# A minibinder interface on an ABM domain-containing protein

An arginine projecting from a helix of the target, an ABM domain-containing protein, marked the binding site, which also took in part of a sheet and a long loop. All structures and outcomes here were computed predictions, not laboratory measurements.

Target sequence: MNRKAIEMYVVRRWYKTKPGEARRVATLVHRQAQAYHEAGQRGEFRVSYNSYTLPGDQDVVCLEWTDKTLETPTREGHTLPSEALKLGGEVRKLIESQRIEFLELLTIEKFQE

Starting binder sequence: MSEEEEEPRLVKAKIKVLGVDLEVSGLVRNPKELKKYLKKLRKKLKKKLRKVKGLSEDAIEDIADIEVNYVEAMAQGGKDVEVIL

The predicted pose of the binder on its target:
């Protein structure tokens, strides 16, 4: 039982890819996230993209996870897999920009009546 | 918000990564000044990371992207902020 609301955040990294590269970037992002996950640095995650098959913004990739904290995978004391760093470099070559957004997960204790 | 002036706010980032210990503070009044602060933060972080044995330039850039993007996101509010990474 929780006496106080448990802080649960939704974290999203958005990547604006070079034209036509969204699926390739999504693949690399997934592999990078998997390396962090296997190292214990990130929980369950998912990767989605739009590559001219859906309405909306094109050439985009979203990496999403829920988290109790807003810690970077690079924070002191965390294992930094060399594969994750290598993959990050590959992603960087195929994108135009990236950003991170934080949202608070709406739990039943937080409902505003 | 037609006439609201932004008060200066203190943005401080404390970054500890791979033995690098960096602290950068700046007064920020608007989004342009935040961008300038983040550019300074990125430059200083990369300079220190280049001294870390065994880091490729690609790894340095990726670490800097992660750290600066987190600081940018956490510093979006209009109040003093200390970001500890």
């Amino acid at each position: 039982m929780n006496r106080k609301a448990i802080e649960m955040y939704v974290v999203r990294r958005w990547y604006k890819t070079k034209p036509g590269e969204a699926r390739r970037v999504a693949t690399l992002v997934h592999r990078q996230a998997q390396a962090y996950h296997e190292a214990g640095q990130r929980g369950e995650f998912r990767v989605s993209y739009n590559s001219y098959t859906l309405p909306g913004d094109q050439d985009v990739v979203c990496l999403e996870w829920t988290d109790k904290t807003l810690e970077t995978p690079t924070r002191e004391g965390h294992t930094l897999p060399s594969e994750a760093l290598k993959l990050g470099g590959e992603v960087r070559k195929l994108i135009e920009s990236q950003r991170i957004e934080f949202l608070e997960l709406l739990t039943i204790e937080k409902f505003q009546e | 918000m037609s006439e609201e002036e932004e008060e200066p706010r203190l943005v401080k980032a404390k970054i500890k990564v791979l033995g690098v210990d960096l602290e950068v503070s700046g007064l920020v009044r608007n989004p342009k000044e935040l961008k300038k602060y983040l550019k300074k933060l990125r430059k200083k972080l990369k300079k220190k990371l280049r001294k870390v044995k065994g880091l490729s330039e690609d790894a340095i850039e990726d670490i800097a992207d992660i750290e600066v993007n987190y600081v940018e996101a956490m510093a979006q509010g209009g109040k003093d902020v200390e970001v500890i990474l």

The 85-residue binder made most of its contacts through its second helix. Binder E61 and D65 paired with that arginine, target R92, while binder Y70, A73 and M74 rested against target F102. The binder's first strand ran beside the target loop around T74 and E76.

## The second helix and neighbouring strands

The binder mutant D65E+E67I was predicted to bind more weakly than the starting design. E65 still touched target Q98 but lost the hydrogen bond to it and the salt bridge to target R92, and I67 could not hydrogen-bond to target T74. Binder K16 and E61 also lost polar contacts, and either substitution could have been responsible.

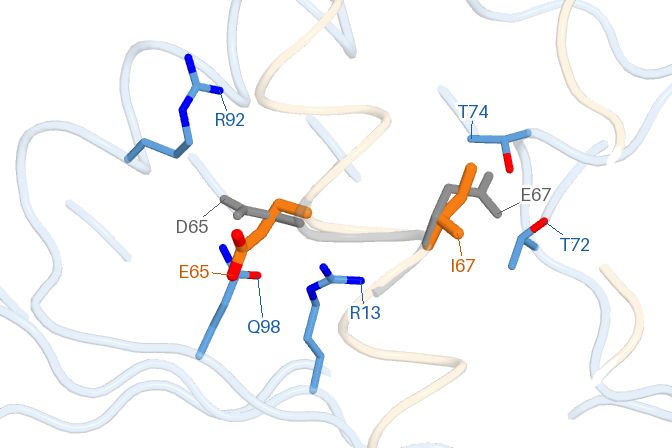
D65E+E67I near target T74, R92 and Q98, with old side chains gray, new ones orange and target residues blue. Throughout, dashed lines are the polar contacts of just the one model drawn; some don't hold up in repeat predictions, and the text doesn't count them.

V17A left predicted affinity about the same. Alanine lay against target T74 as valine had, suggesting that the extra methyl groups added little at this first-strand position. Valine was retained.

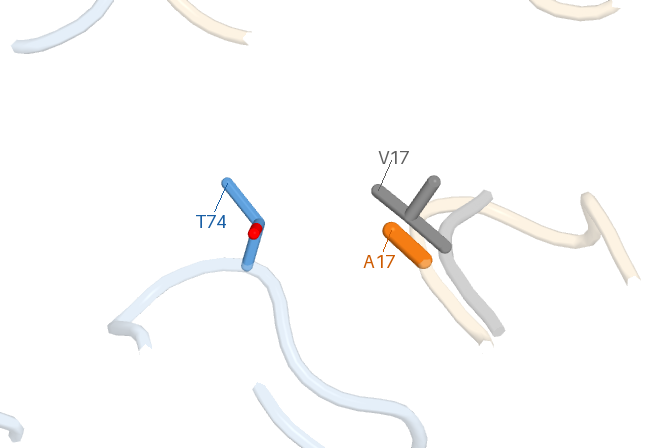
V17A beside target T74.

With I66N+I84V, predicted binding was also little changed, and neither substitution was kept. Binder position 66 traded packing against target R13 and T72 for a hydrogen bond to R13, while position 84, on the third strand, lost its backbone hydrogen bond to target R75. Gains and losses may have cancelled.

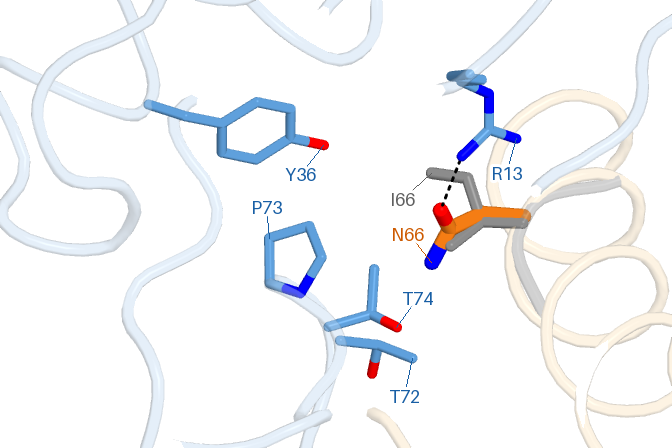
I66N among target R13, T72, P73 and T74.

Predicted affinity fell with Y70F. Both rings packed against target E71, T72, I100 and F102, so the contacts did not explain the difference. Because only the hydroxyl was removed, a polar role for that group seemed plausible.

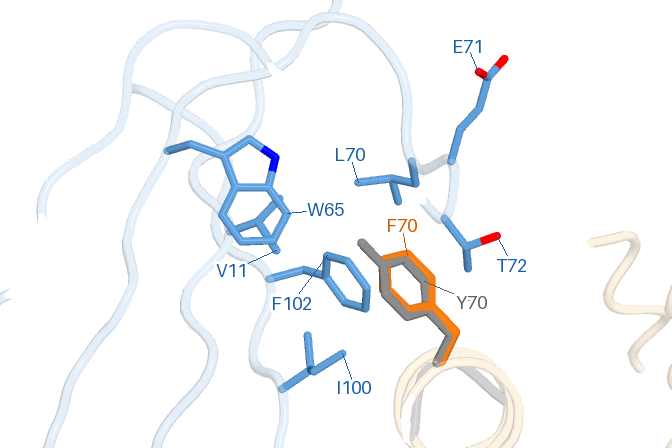
Y70F with target E71, T72, I100 and F102.

N69I strengthened predicted binding and became the best design so far. Asparagine had hydrogen-bonded to target Q98 and touched Q98 and I100. Isoleucine gave up the bond but spread across target R13, Q98, R99 and I100, and binder A73 also reached I100. A branched hydrocarbon probably suited the nonpolar portions of these sheet residues better than an amide did.

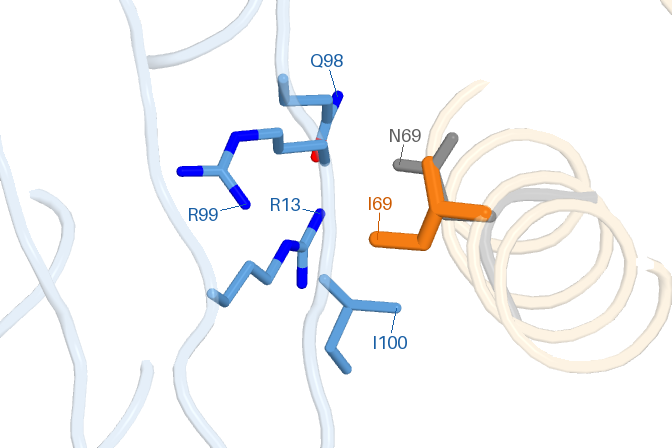
N69I against target R13, Q98, R99 and I100.

Adding Y70F+M74F to the N69I design lowered predicted affinity. Both helix positions kept their partners, with F74 meeting target L70 and F102 as methionine had. The missing tyrosine hydroxyl may again have mattered, which left the effect of M74F unresolved.

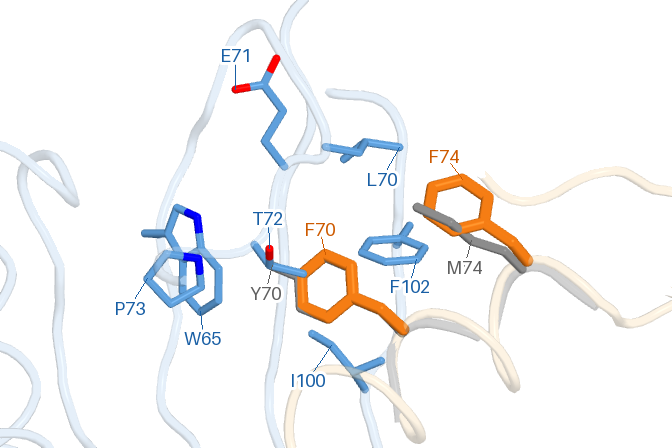
Y70F+M74F near target L70, E71, T72, I100 and F102.

## The binder loop facing target E76 and L80

The L18E+E67M mutant had weaker predicted binding. Leucine in the binder loop had packed against target L80, which glutamate only grazed. M67 replaced a hydrogen bond to target T74 with packing on T72 and T74, and binder K16 lost its backbone bond to target E76. Either the charge beside a hydrophobic residue or the missing hydrogen bonds could have been costly.

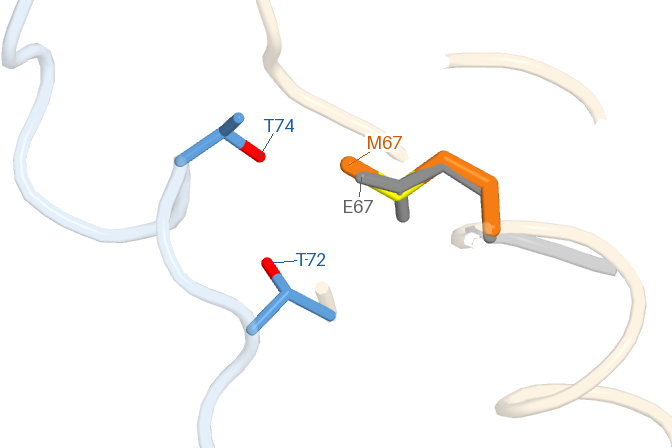
E67M beside target T72 and T74.

Predicted affinity rose with L18R+M74Y, and both substitutions joined N69I in the best design so far. R18 preserved the contact with target L80, hydrogen-bonded to the backbone of target H78 and used its own backbone to bond with target E76. Y74 touched target L70 but no longer F102, and binder D58 replaced E61 and D65 as the salt-bridge partner of target R92. Arginine's long stem and polar tip appeared to suit the loop, although its contribution was not isolated.

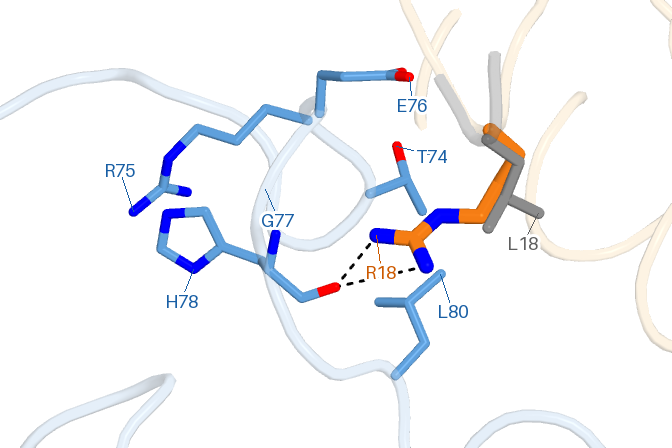
L18R alongside target E76, H78 and L80.

R18Y+Y70H made predicted binding far weaker. The mutant could not be placed reliably on the target, so its contacts were unknown. It lacked both the arginine that had bonded to the target loop and the tyrosine that had covered target I100 and F102, possibly loosening both regions at once.

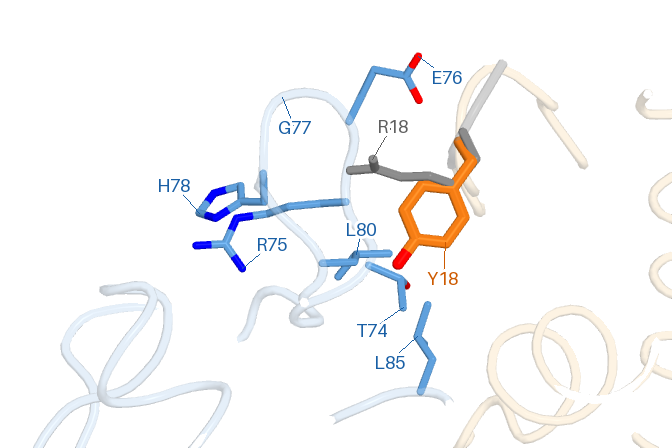
R18Y laid onto the earlier design's pose, near target E76, H78 and L80.

Predicted affinity fell sharply with G19H+R42W. Binder G19 had made a backbone hydrogen bond to target E76, whereas histidine made no lasting contact. Position 42, in the first helix, had no stable target partner before or after, and binder A59 lost contact with target L85. The loop may have needed glycine's flexibility, though tryptophan could also have disturbed the binder.

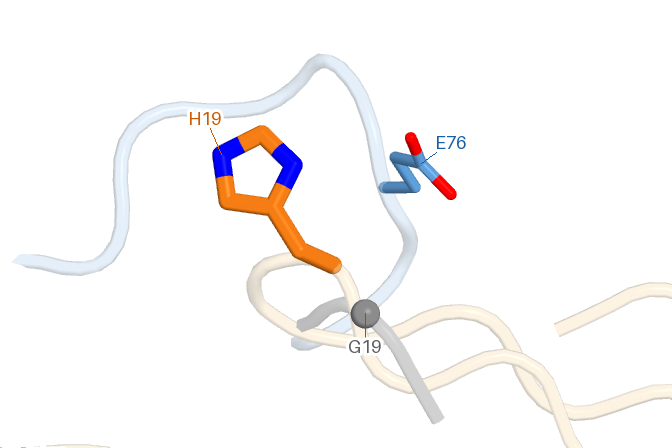
G19H beside target E76.

## The face toward target L85 and R92

D62E+L85Y made little difference to predicted binding and was not carried forward. Binder D62 had touched target G88, whereas the longer glutamate hydrogen-bonded to target Q32 and Y36, touched target L85 and paired with target R92. The binder's own residue 85 stayed against target T72. Contacts lost by binder K16, V17 and Y70 may have offset the additions.

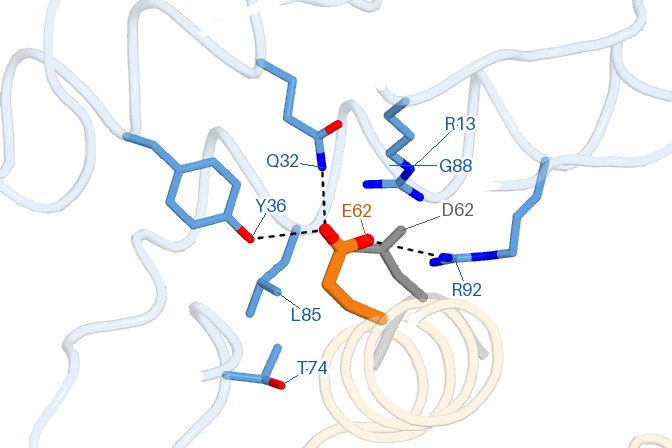
D62E among target Q32, Y36, L85, G88 and R92.

The I63Y mutant was predicted to bind far more weakly. Isoleucine had sat against target T74 and L85, and with tyrosine no dependable arrangement of the complex emerged. The larger ring probably did not fit between the target's loop and helix.

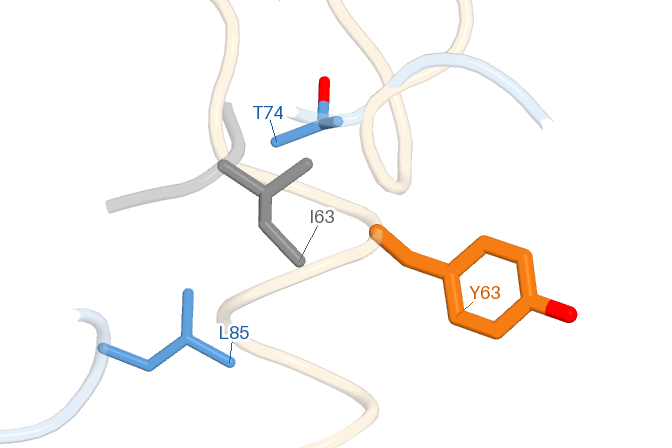
I63Y laid onto the earlier design's pose, with target T74 and L85.

For K16E+D62K, predicted affinity fell steeply, and the binder's placement was again uncertain. Previously, binder K16 had paired backbone to backbone with target E76, and binder D62 had touched target G88. The reversals could have brought like charges near target E76 and R92, but their effects could not be separated.

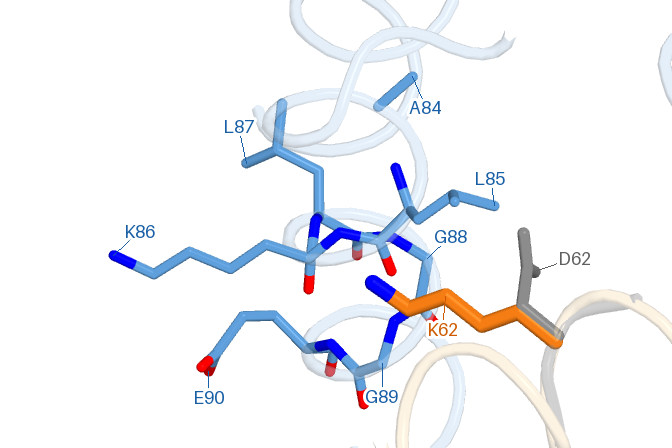
D62K laid onto the earlier design's pose, near target L85, G88 and G89.

## The centre of the interface and its outskirts

I66D+G77Q was predicted to bind more tightly and became the best design so far. Binder I66 had packed against target T72 and P73. Aspartate kept those contacts, formed a salt bridge with target R13 and hydrogen-bonded to the side chain and backbone of target T74. Binder R18 gained bonds to the target loop's backbone, while binder K16 and V17 lost contacts there. Binder loop position 77 had no steady target partner in either form, so the carboxylate was the likelier cause, though it was not tested alone.

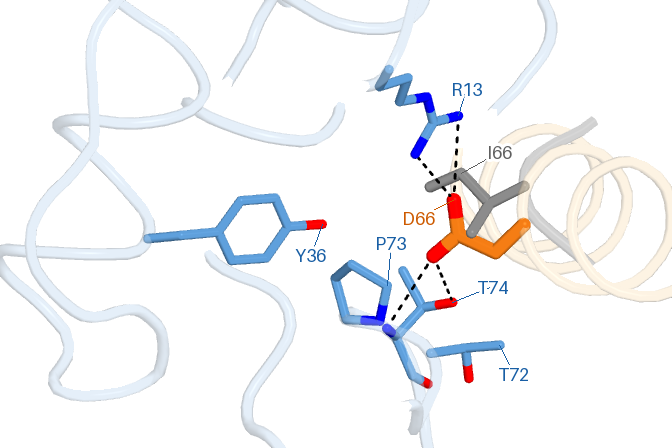
I66D among target R13, T72, P73 and T74.

On that background, R9Q left predicted affinity essentially level and was not kept. Neither residue at this first-strand position engaged the target consistently, which fitted the lack of an effect.

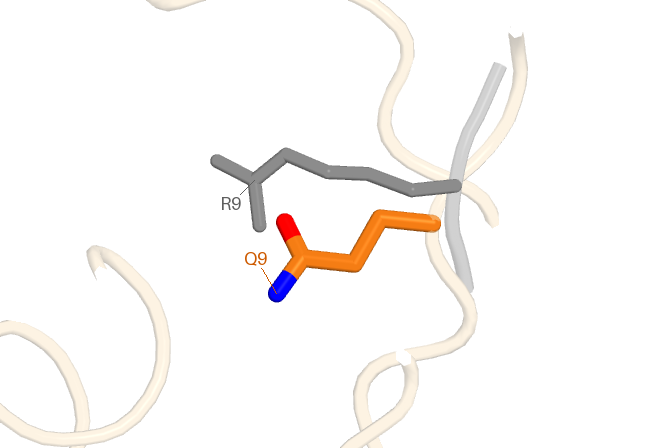
R9Q, with no target residue close enough to be drawn.

V24L+D62E was predicted to bind about as tightly as the best design so far, which remained in place. Position 24, on the second strand, made no stable target contact as either residue. E62 again reached target Q32 and Y36, but D62 already touched target L85 and paired with R92, so the added hydrogen bonds may have offered little.

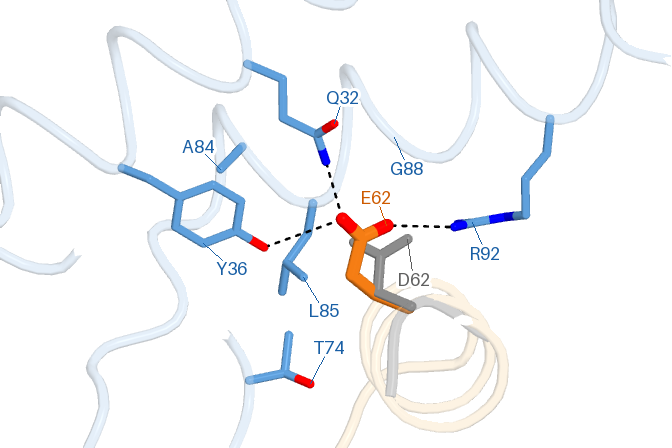
D62E with target Q32, Y36, L85 and R92.

## The interface as a whole

The best design overall carried L18R+I66D+N69I+M74Y+G77Q. Its predicted binding was far stronger than that of the starting design, and its interface was modelled with confidence.

Final binder sequence: MSEEEEEPRLVKAKIKVRGVDLEVSGLVRNPKELKKYLKKLRKKLKKKLRKVKGLSEDAIEDIADDEVIYVEAYAQQGKDVEVIL

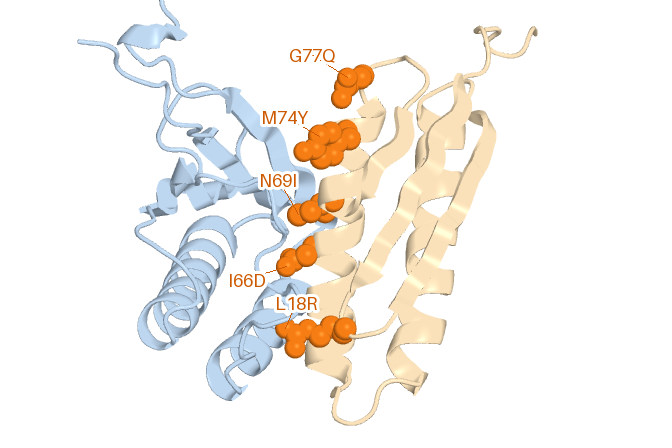
The final complex, with the target pale blue, the binder pale orange and side chains that differ from the start as orange spheres.

The predictions favored a binder helix that was acidic along one stretch and hydrophobic along the next. Binder D58, D62 and D65 paired with target R92, D66 linked target R13 and T74, and E67 hydrogen-bonded to target T72. Against the sheet, they favored a branched nonpolar residue at binder position 69 and tyrosine at 70, whose hydrogen bond to the backbone of target E71 in the final model may explain its advantage over phenylalanine. Binder A73 and Y74 covered target F102. In the binder loop, the favored combination was arginine at 18, reaching the target's backbone, and glycine at 19, although support for these and for D66 came from paired substitutions.

The clearest changes to avoid were a bulky ring at binder position 63 and loss of the hydroxyl at 70. Paired mutants also argued against nonpolar residues at 67 and charge reversals at 16 and 62. Glutamate at 62 was tolerated, but its additional hydrogen bonds came with no rise in predicted affinity.